# Antibody variants against a Rotaria socialis PDZ domain-containing protein

The target is a PDZ domain-containing protein from Rotaria socialis: MESPRQTEGIFQYQHQSNTNERISQKWIQILGNNYEIYISDIYKPDNDTLGLALEGTIDTENGKETDTHHYIRTILPDGVIGKEGTLKPGDELLEINTQVLYGKNHMYVIEILKLFKHEIKLVCARRKIK

The starting antibody Fv, with each chain numbered sequentially, is: VH: QVQLVQSGAEVKKPGSSVKVSCKASGGSFGSDSSSWVRQAPGQGLEYLGWILLEYGLIKYNEKFKGRVTITADKSTSTAYMELSSLRSEDTAVYYCAREYEKEASSDEDDYWGQGTMVTVSS VL: DVVMTQSPLSLPVTLGQPASISCRSSQSLLSDIILIELYWFQQRPGQSPRRLIYKGSNRDSGVPDRFSGSGSGTDFTLKISRVEAEDVGVYYCMQDVDNPLTFGQGTKLEIK

All structures and effects on binding described here are computed, not measured.

1. What does heavy E99→L do to the starting design? It weakens the modelled interaction, so the start remains the incumbent. This CDR-H3 glutamate only grazes target M107, and the leucine makes no lasting contact, although neighbouring heavy Y100 now rests against M107. These small shifts do not explain the loss.

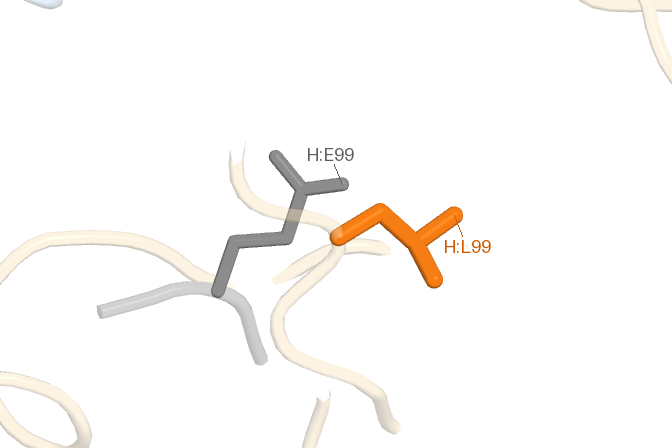
Heavy E99→L, with the old binder laid onto the new pose, the old side chain gray and the new one orange; target residues, blue in the close-ups, are too distant to be drawn here. The close-ups each come from a single predicted structure, whose polar contacts are dashed; the description keeps to bonds found in a majority of the models.

2. How does heavy D32→S, in CDR-H1, fare? The modelled interaction gets stronger, and this mutant becomes the incumbent. Aspartate and serine both just brush target M107, so the contacts offer no clear reason. Removing a charge that has no partner, next to a hydrophobic residue, may be what helps.

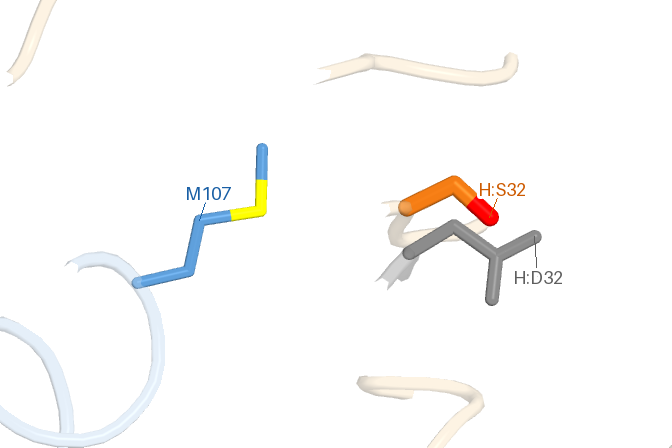
Heavy D32→S beside target M107.

3. What follows from heavy S106→H in CDR-H3? The modelled interaction is about unchanged, and serine stays. The serine lies against target H106, whereas the histidine only skims target I110. Meanwhile, heavy E54 gains a hydrogen bond to target N105 and heavy A104 meets target G56, so gains and losses may cancel.

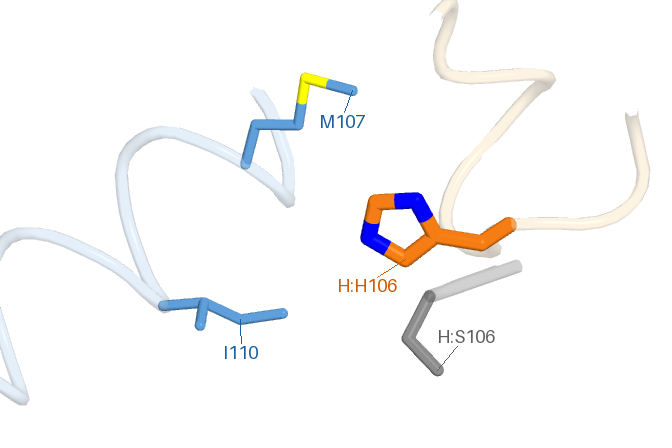
Heavy S106→H with target M107 and I110, the old binder laid onto the new pose.

4. Does heavy S31→N / light I36→T make a difference? The predicted strength hardly moves, and neither mutation is kept. At heavy position 31 in CDR-H1, either side chain makes only glancing contact with target N105 and M107. Light position 36, in CDR-L1, has no steady partner before or after.

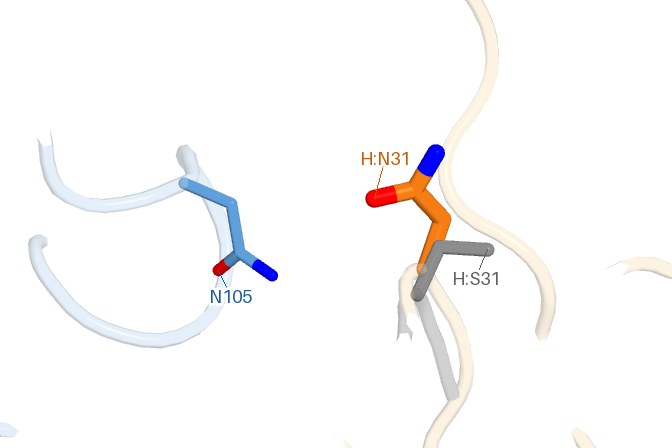
Heavy S31→N near target N105.

5. What happens with heavy L52→I / light D32→L? The modelled interaction gets much weaker, and the incumbent stands. Heavy L52 in CDR-H2 normally sits against target M107 and Y108. Light D32 in CDR-L1 forms a salt bridge with target K44 and a hydrogen bond to the backbone of target L50, while its own backbone pairs with target G51 and L52. The mutant cannot be placed reliably on the target, so its contacts are unknown. Leucine cannot supply the salt bridge, but either mutation could be responsible.

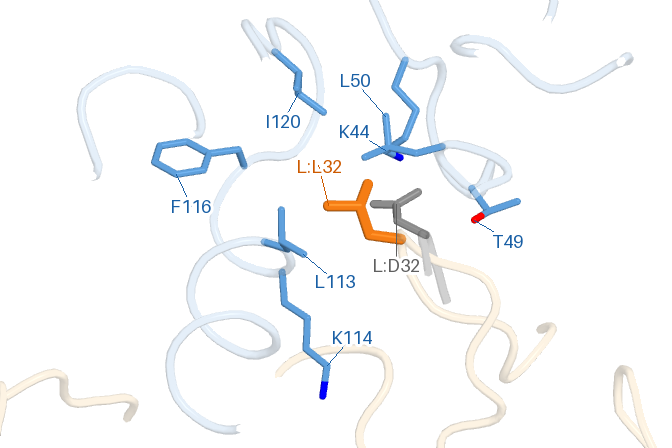
Light D32→L among target residues including K44, T49, L50 and L113.

6. How does the complex respond to heavy Y55→I / light I34→F? Predicted binding is far weaker, and the pair is dropped. In the incumbent, heavy Y55 of CDR-H2 covers target K104, N105 and Y108 and hydrogen-bonds to the N105 backbone. Light I34 of CDR-L1 fits against target G51, L52, A53 and L76. Again, no trustworthy pose emerges. Losing the tyrosine or crowding the strand with phenylalanine could each do harm.

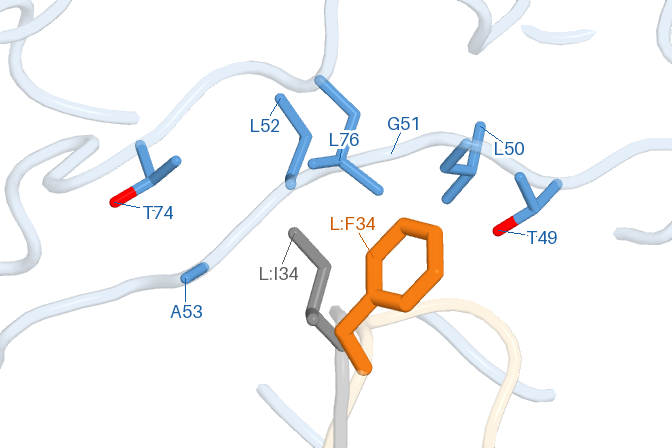
Light I34→F with nearby target residues, including G51, L52, A53 and L76.

7. What is the effect of light E37→W in CDR-L1? It makes the modelled interaction much weaker, so glutamate stays. A salt bridge to target K114 gives way to a ring lying on target I110 and K114. Heavy A104 gains contact with target G56 and T57, and light I34 adds a backbone hydrogen bond to target L52. These additions apparently cannot pay for exchanging a matched charge for so much bulk.

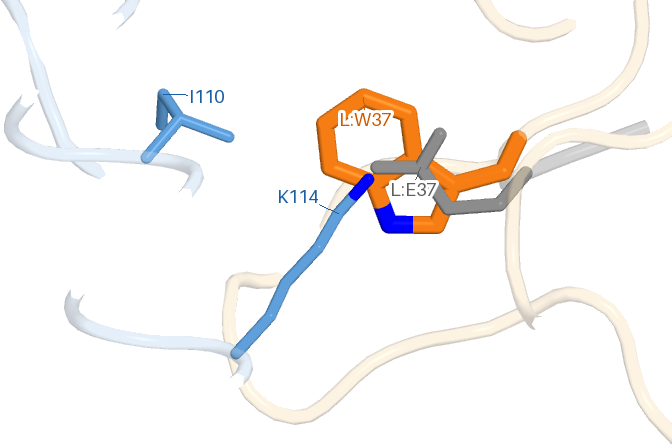
Light E37→W next to target I110 and K114.

8. Where does heavy Y55→D / light D32→Y lead? The modelled interaction gets weaker, and the incumbent is retained. The new heavy aspartate reaches only target Y108, giving up K104 and N105. The light tyrosine spreads over target K44, L50, L113, K114 and I120 and makes backbone hydrogen bonds with target T49 and L50, but the K44 salt bridge is gone. Both sites lose a polar contact, and their shares of the result cannot be separated.

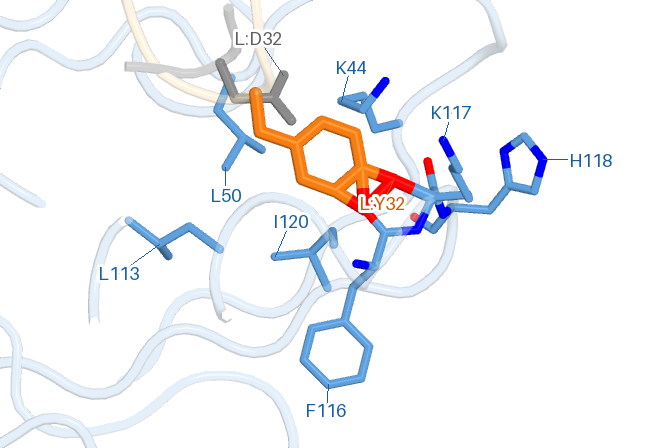
Light D32→Y surrounded by target residues including K44, L50, L113 and I120.

9. What about light E37→L? The modelled interaction holds roughly level, and the incumbent keeps its glutamate. Leucine loses the salt bridge and scarcely reaches target K114, so that bridge is not indispensable. This suggests that tryptophan's size or shape mattered in mutant 7, and that a medium-sized nonpolar side chain can occupy the space acceptably.

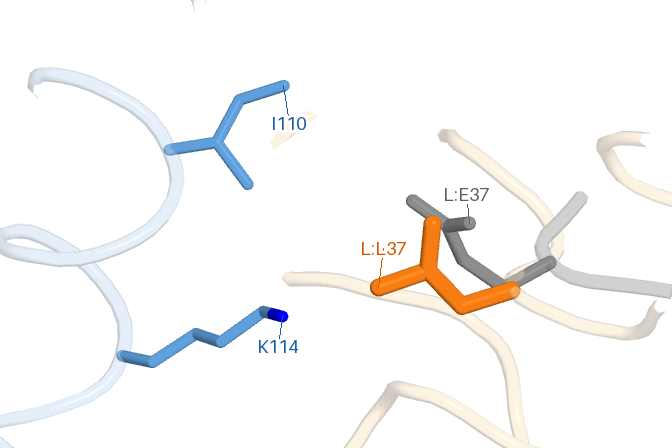
Light E37→L with target I110 and K114.

10. What comes of heavy W50→R in CDR-H2? The modelled interaction strengthens, making this mutant the incumbent. Tryptophan simply leans on target E111, while arginine forms a salt bridge with it. Heavy L52 now touches E111 too, and heavy K59 hydrogen-bonds to its backbone and contacts target L115. Pairing with this helix glutamate seems to outweigh bringing a positive charge near target K114.

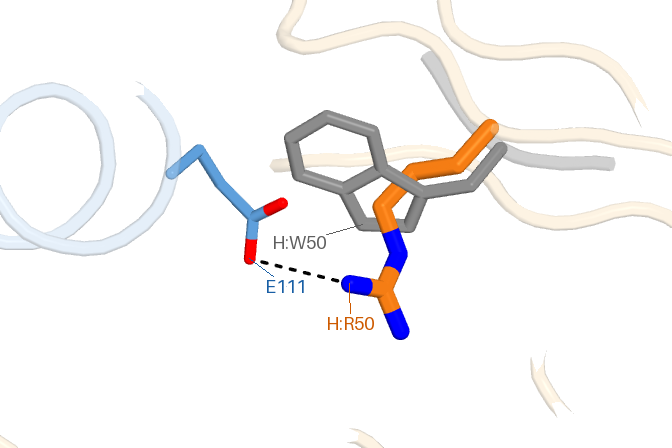
Heavy W50→R beside target E111.

11. With heavy R50 in place, how does light E37→A perform? The modelled interaction becomes much weaker, and the mutation is discarded. Alanine loses the bridge to target K114 and finds no steady contact. Its loop also shifts: light L30 gains contact with target T49, but light S31 loses its hydrogen bond there and light D32 no longer rests on target K44. Heavy K59 leaves target L115 as well. Since leucine is tolerated and tryptophan is not, the site may need intermediate size, though those mutants lacked heavy R50.

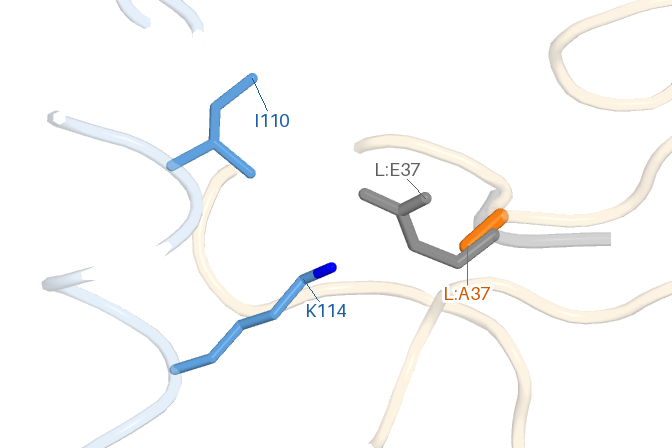
Light E37→A shown with target I110 and K114.

12. What does heavy Y55→N / heavy E101→S bring? The result is a far weaker modelled interaction, and the incumbent is unchanged. Asparagine keeps target Y108 but loses K104 and N105. In CDR-H3, heavy E101 lies along target N105, H106 and M107 and hydrogen-bonds to the backbone of H106 and M107, whereas serine merely touches M107. A new hydrogen bond from heavy E54 to target N105 apparently cannot offset the shortening of both side chains.

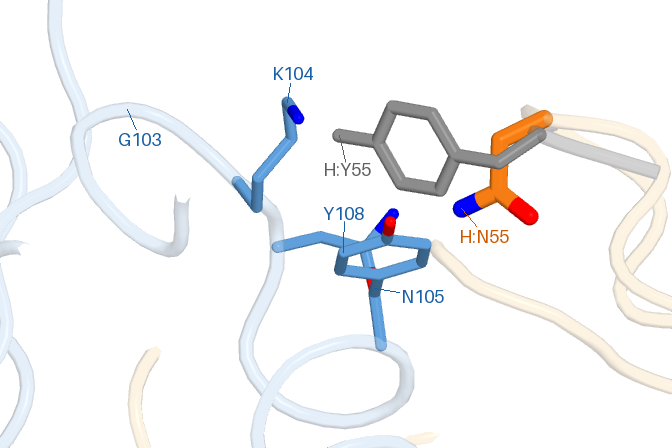
Heavy Y55→N with target G103, K104, N105 and Y108.

13. How does heavy E101→Q behave on its own? The modelled interaction weakens, so glutamate is kept. Glutamine still contacts target H106 and M107 but no longer bonds to their backbone. Heavy L57 also loses target I112, and heavy A104 loses target G56 and I58. Backbone NH groups are exposed at the start of a helix, as here, and a negative carboxylate probably caps them better than a neutral amide.

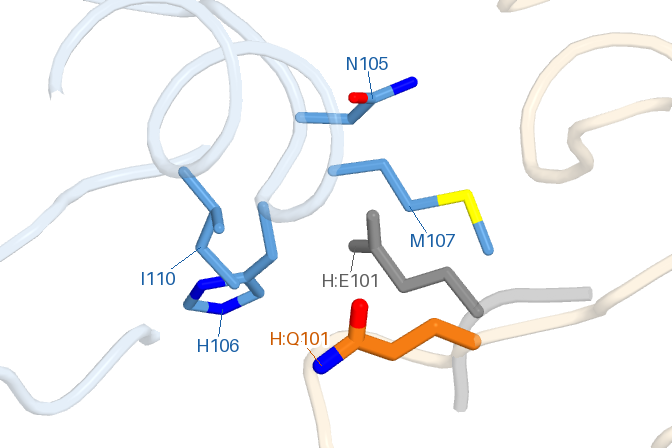
Heavy E101→Q alongside target N105, H106, M107 and I110.

14. What is the outcome of heavy L52→W / light S28→R? Predicted binding gets much weaker, and both mutations are left behind. Heavy L52 nestles among target M107, Y108 and E111, while tryptophan keeps M107 and E111 but loses Y108. Light position 28, in CDR-L1, has no stable target contact in either form. A poor fit of the large ring is the likelier cause, although no mutant tests it alone.

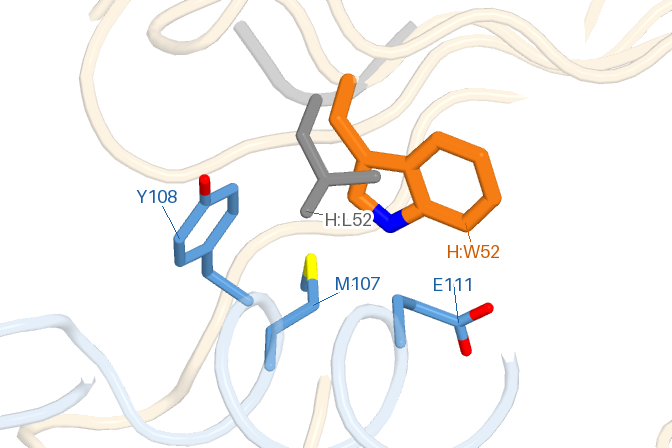
Heavy L52→W with target M107, Y108 and E111.

15. What does light I33→T / light I34→L do in CDR-L1? The modelled interaction gets stronger, and the mutant takes over as incumbent. The partners stay the same: target L54 and I110 for light position 33, and target G51, L52, A53 and L76 for light position 34. Farther away, heavy K59 gains packing against target E111, and the heavy A104 backbone hydrogen-bonds to target H106. The Fv may be seated a little differently, but the credit belongs to the pair.

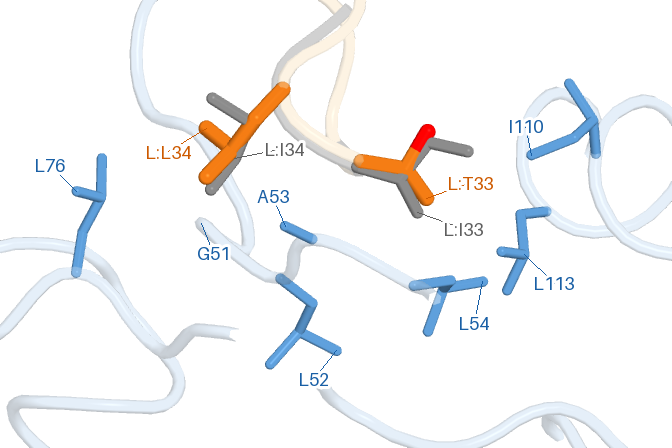
Light I33→T / light I34→L with target G51, L52, A53, L54, L76, I110 and L113.

16. How does heavy S31→N fare alone on this incumbent? The modelled interaction stays much the same, and serine remains. Asparagine turns a glancing contact with target N105 into a hydrogen bond. However, heavy K59 loses its packing against target E111, and heavy E101 and E108 lose theirs against target M107, which may cancel the benefit.

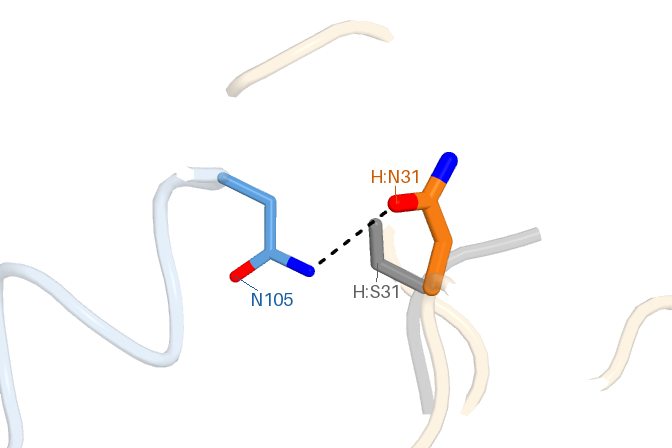
Heavy S31→N beside target N105.

17. What results from light D98→Y in CDR-L3? The modelled interaction is much weaker, and the mutation is not carried forward. Aspartate forms a salt bridge with target K117, whereas tyrosine only brushes target N47. The heavy chain also loses K59 packing on target E111, the A104 hydrogen bond to target H106 and the E108 contact with target M107. The charge pair may therefore help position the whole Fv.

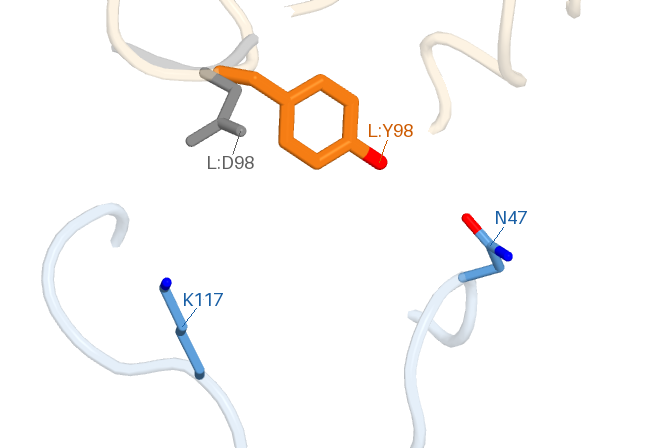
Light D98→Y with target N47 and K117.

The best design overall is mutant 15, which carries heavy D32→S / heavy W50→R / light I33→T / light I34→L. Its modelled interaction is much stronger than that of the start, and its interface is predicted with confidence.

Its sequence is: VH: QVQLVQSGAEVKKPGSSVKVSCKASGGSFGSSSSSWVRQAPGQGLEYLGRILLEYGLIKYNEKFKGRVTITADKSTSTAYMELSSLRSEDTAVYYCAREYEKEASSDEDDYWGQGTMVTVSS VL: DVVMTQSPLSLPVTLGQPASISCRSSQSLLSDTLLIELYWFQQRPGQSPRRLIYKGSNRDSGVPDRFSGSGSGTDFTLKISRVEAEDVGVYYCMQDVDNPLTFGQGTKLEIK

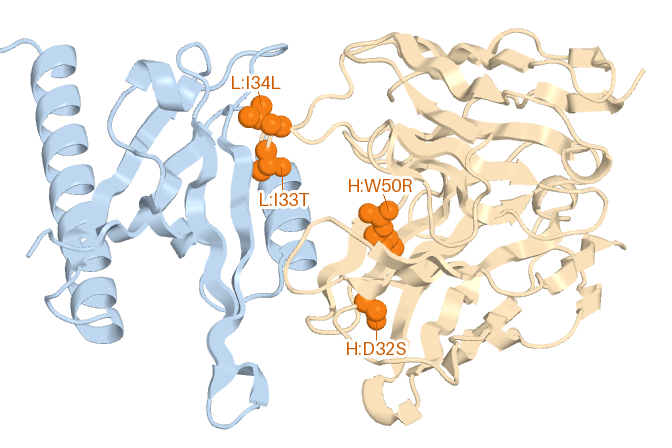
The final complex, with the target pale blue, the binder pale orange and the side chains that differ from the start as orange spheres.

Along the target helix from H106 to L115, the predictions favor matched charges around snug hydrophobic packing. They prefer glutamate at heavy 101 for the start of the helix and arginine at heavy 50 for target E111, with serine over aspartate at heavy 32. Heavy L52 and Y55, against target Y108 and its neighbours, look worth keeping, though they are only ever changed alongside another residue.

On the light chain, the predictions favor aspartate at 98 for target K117, probably aspartate at 32 for target K44, and threonine with leucine at 33 and 34 along the target strand from L52 to L54. Light 37, facing target K114, appears to need a medium-sized side chain such as glutamate or leucine. The changes they discourage are a very small or very large residue there, removal of the charge at heavy 101 or light 98 and, less certainly, large aromatic rings at heavy 52 or light 34.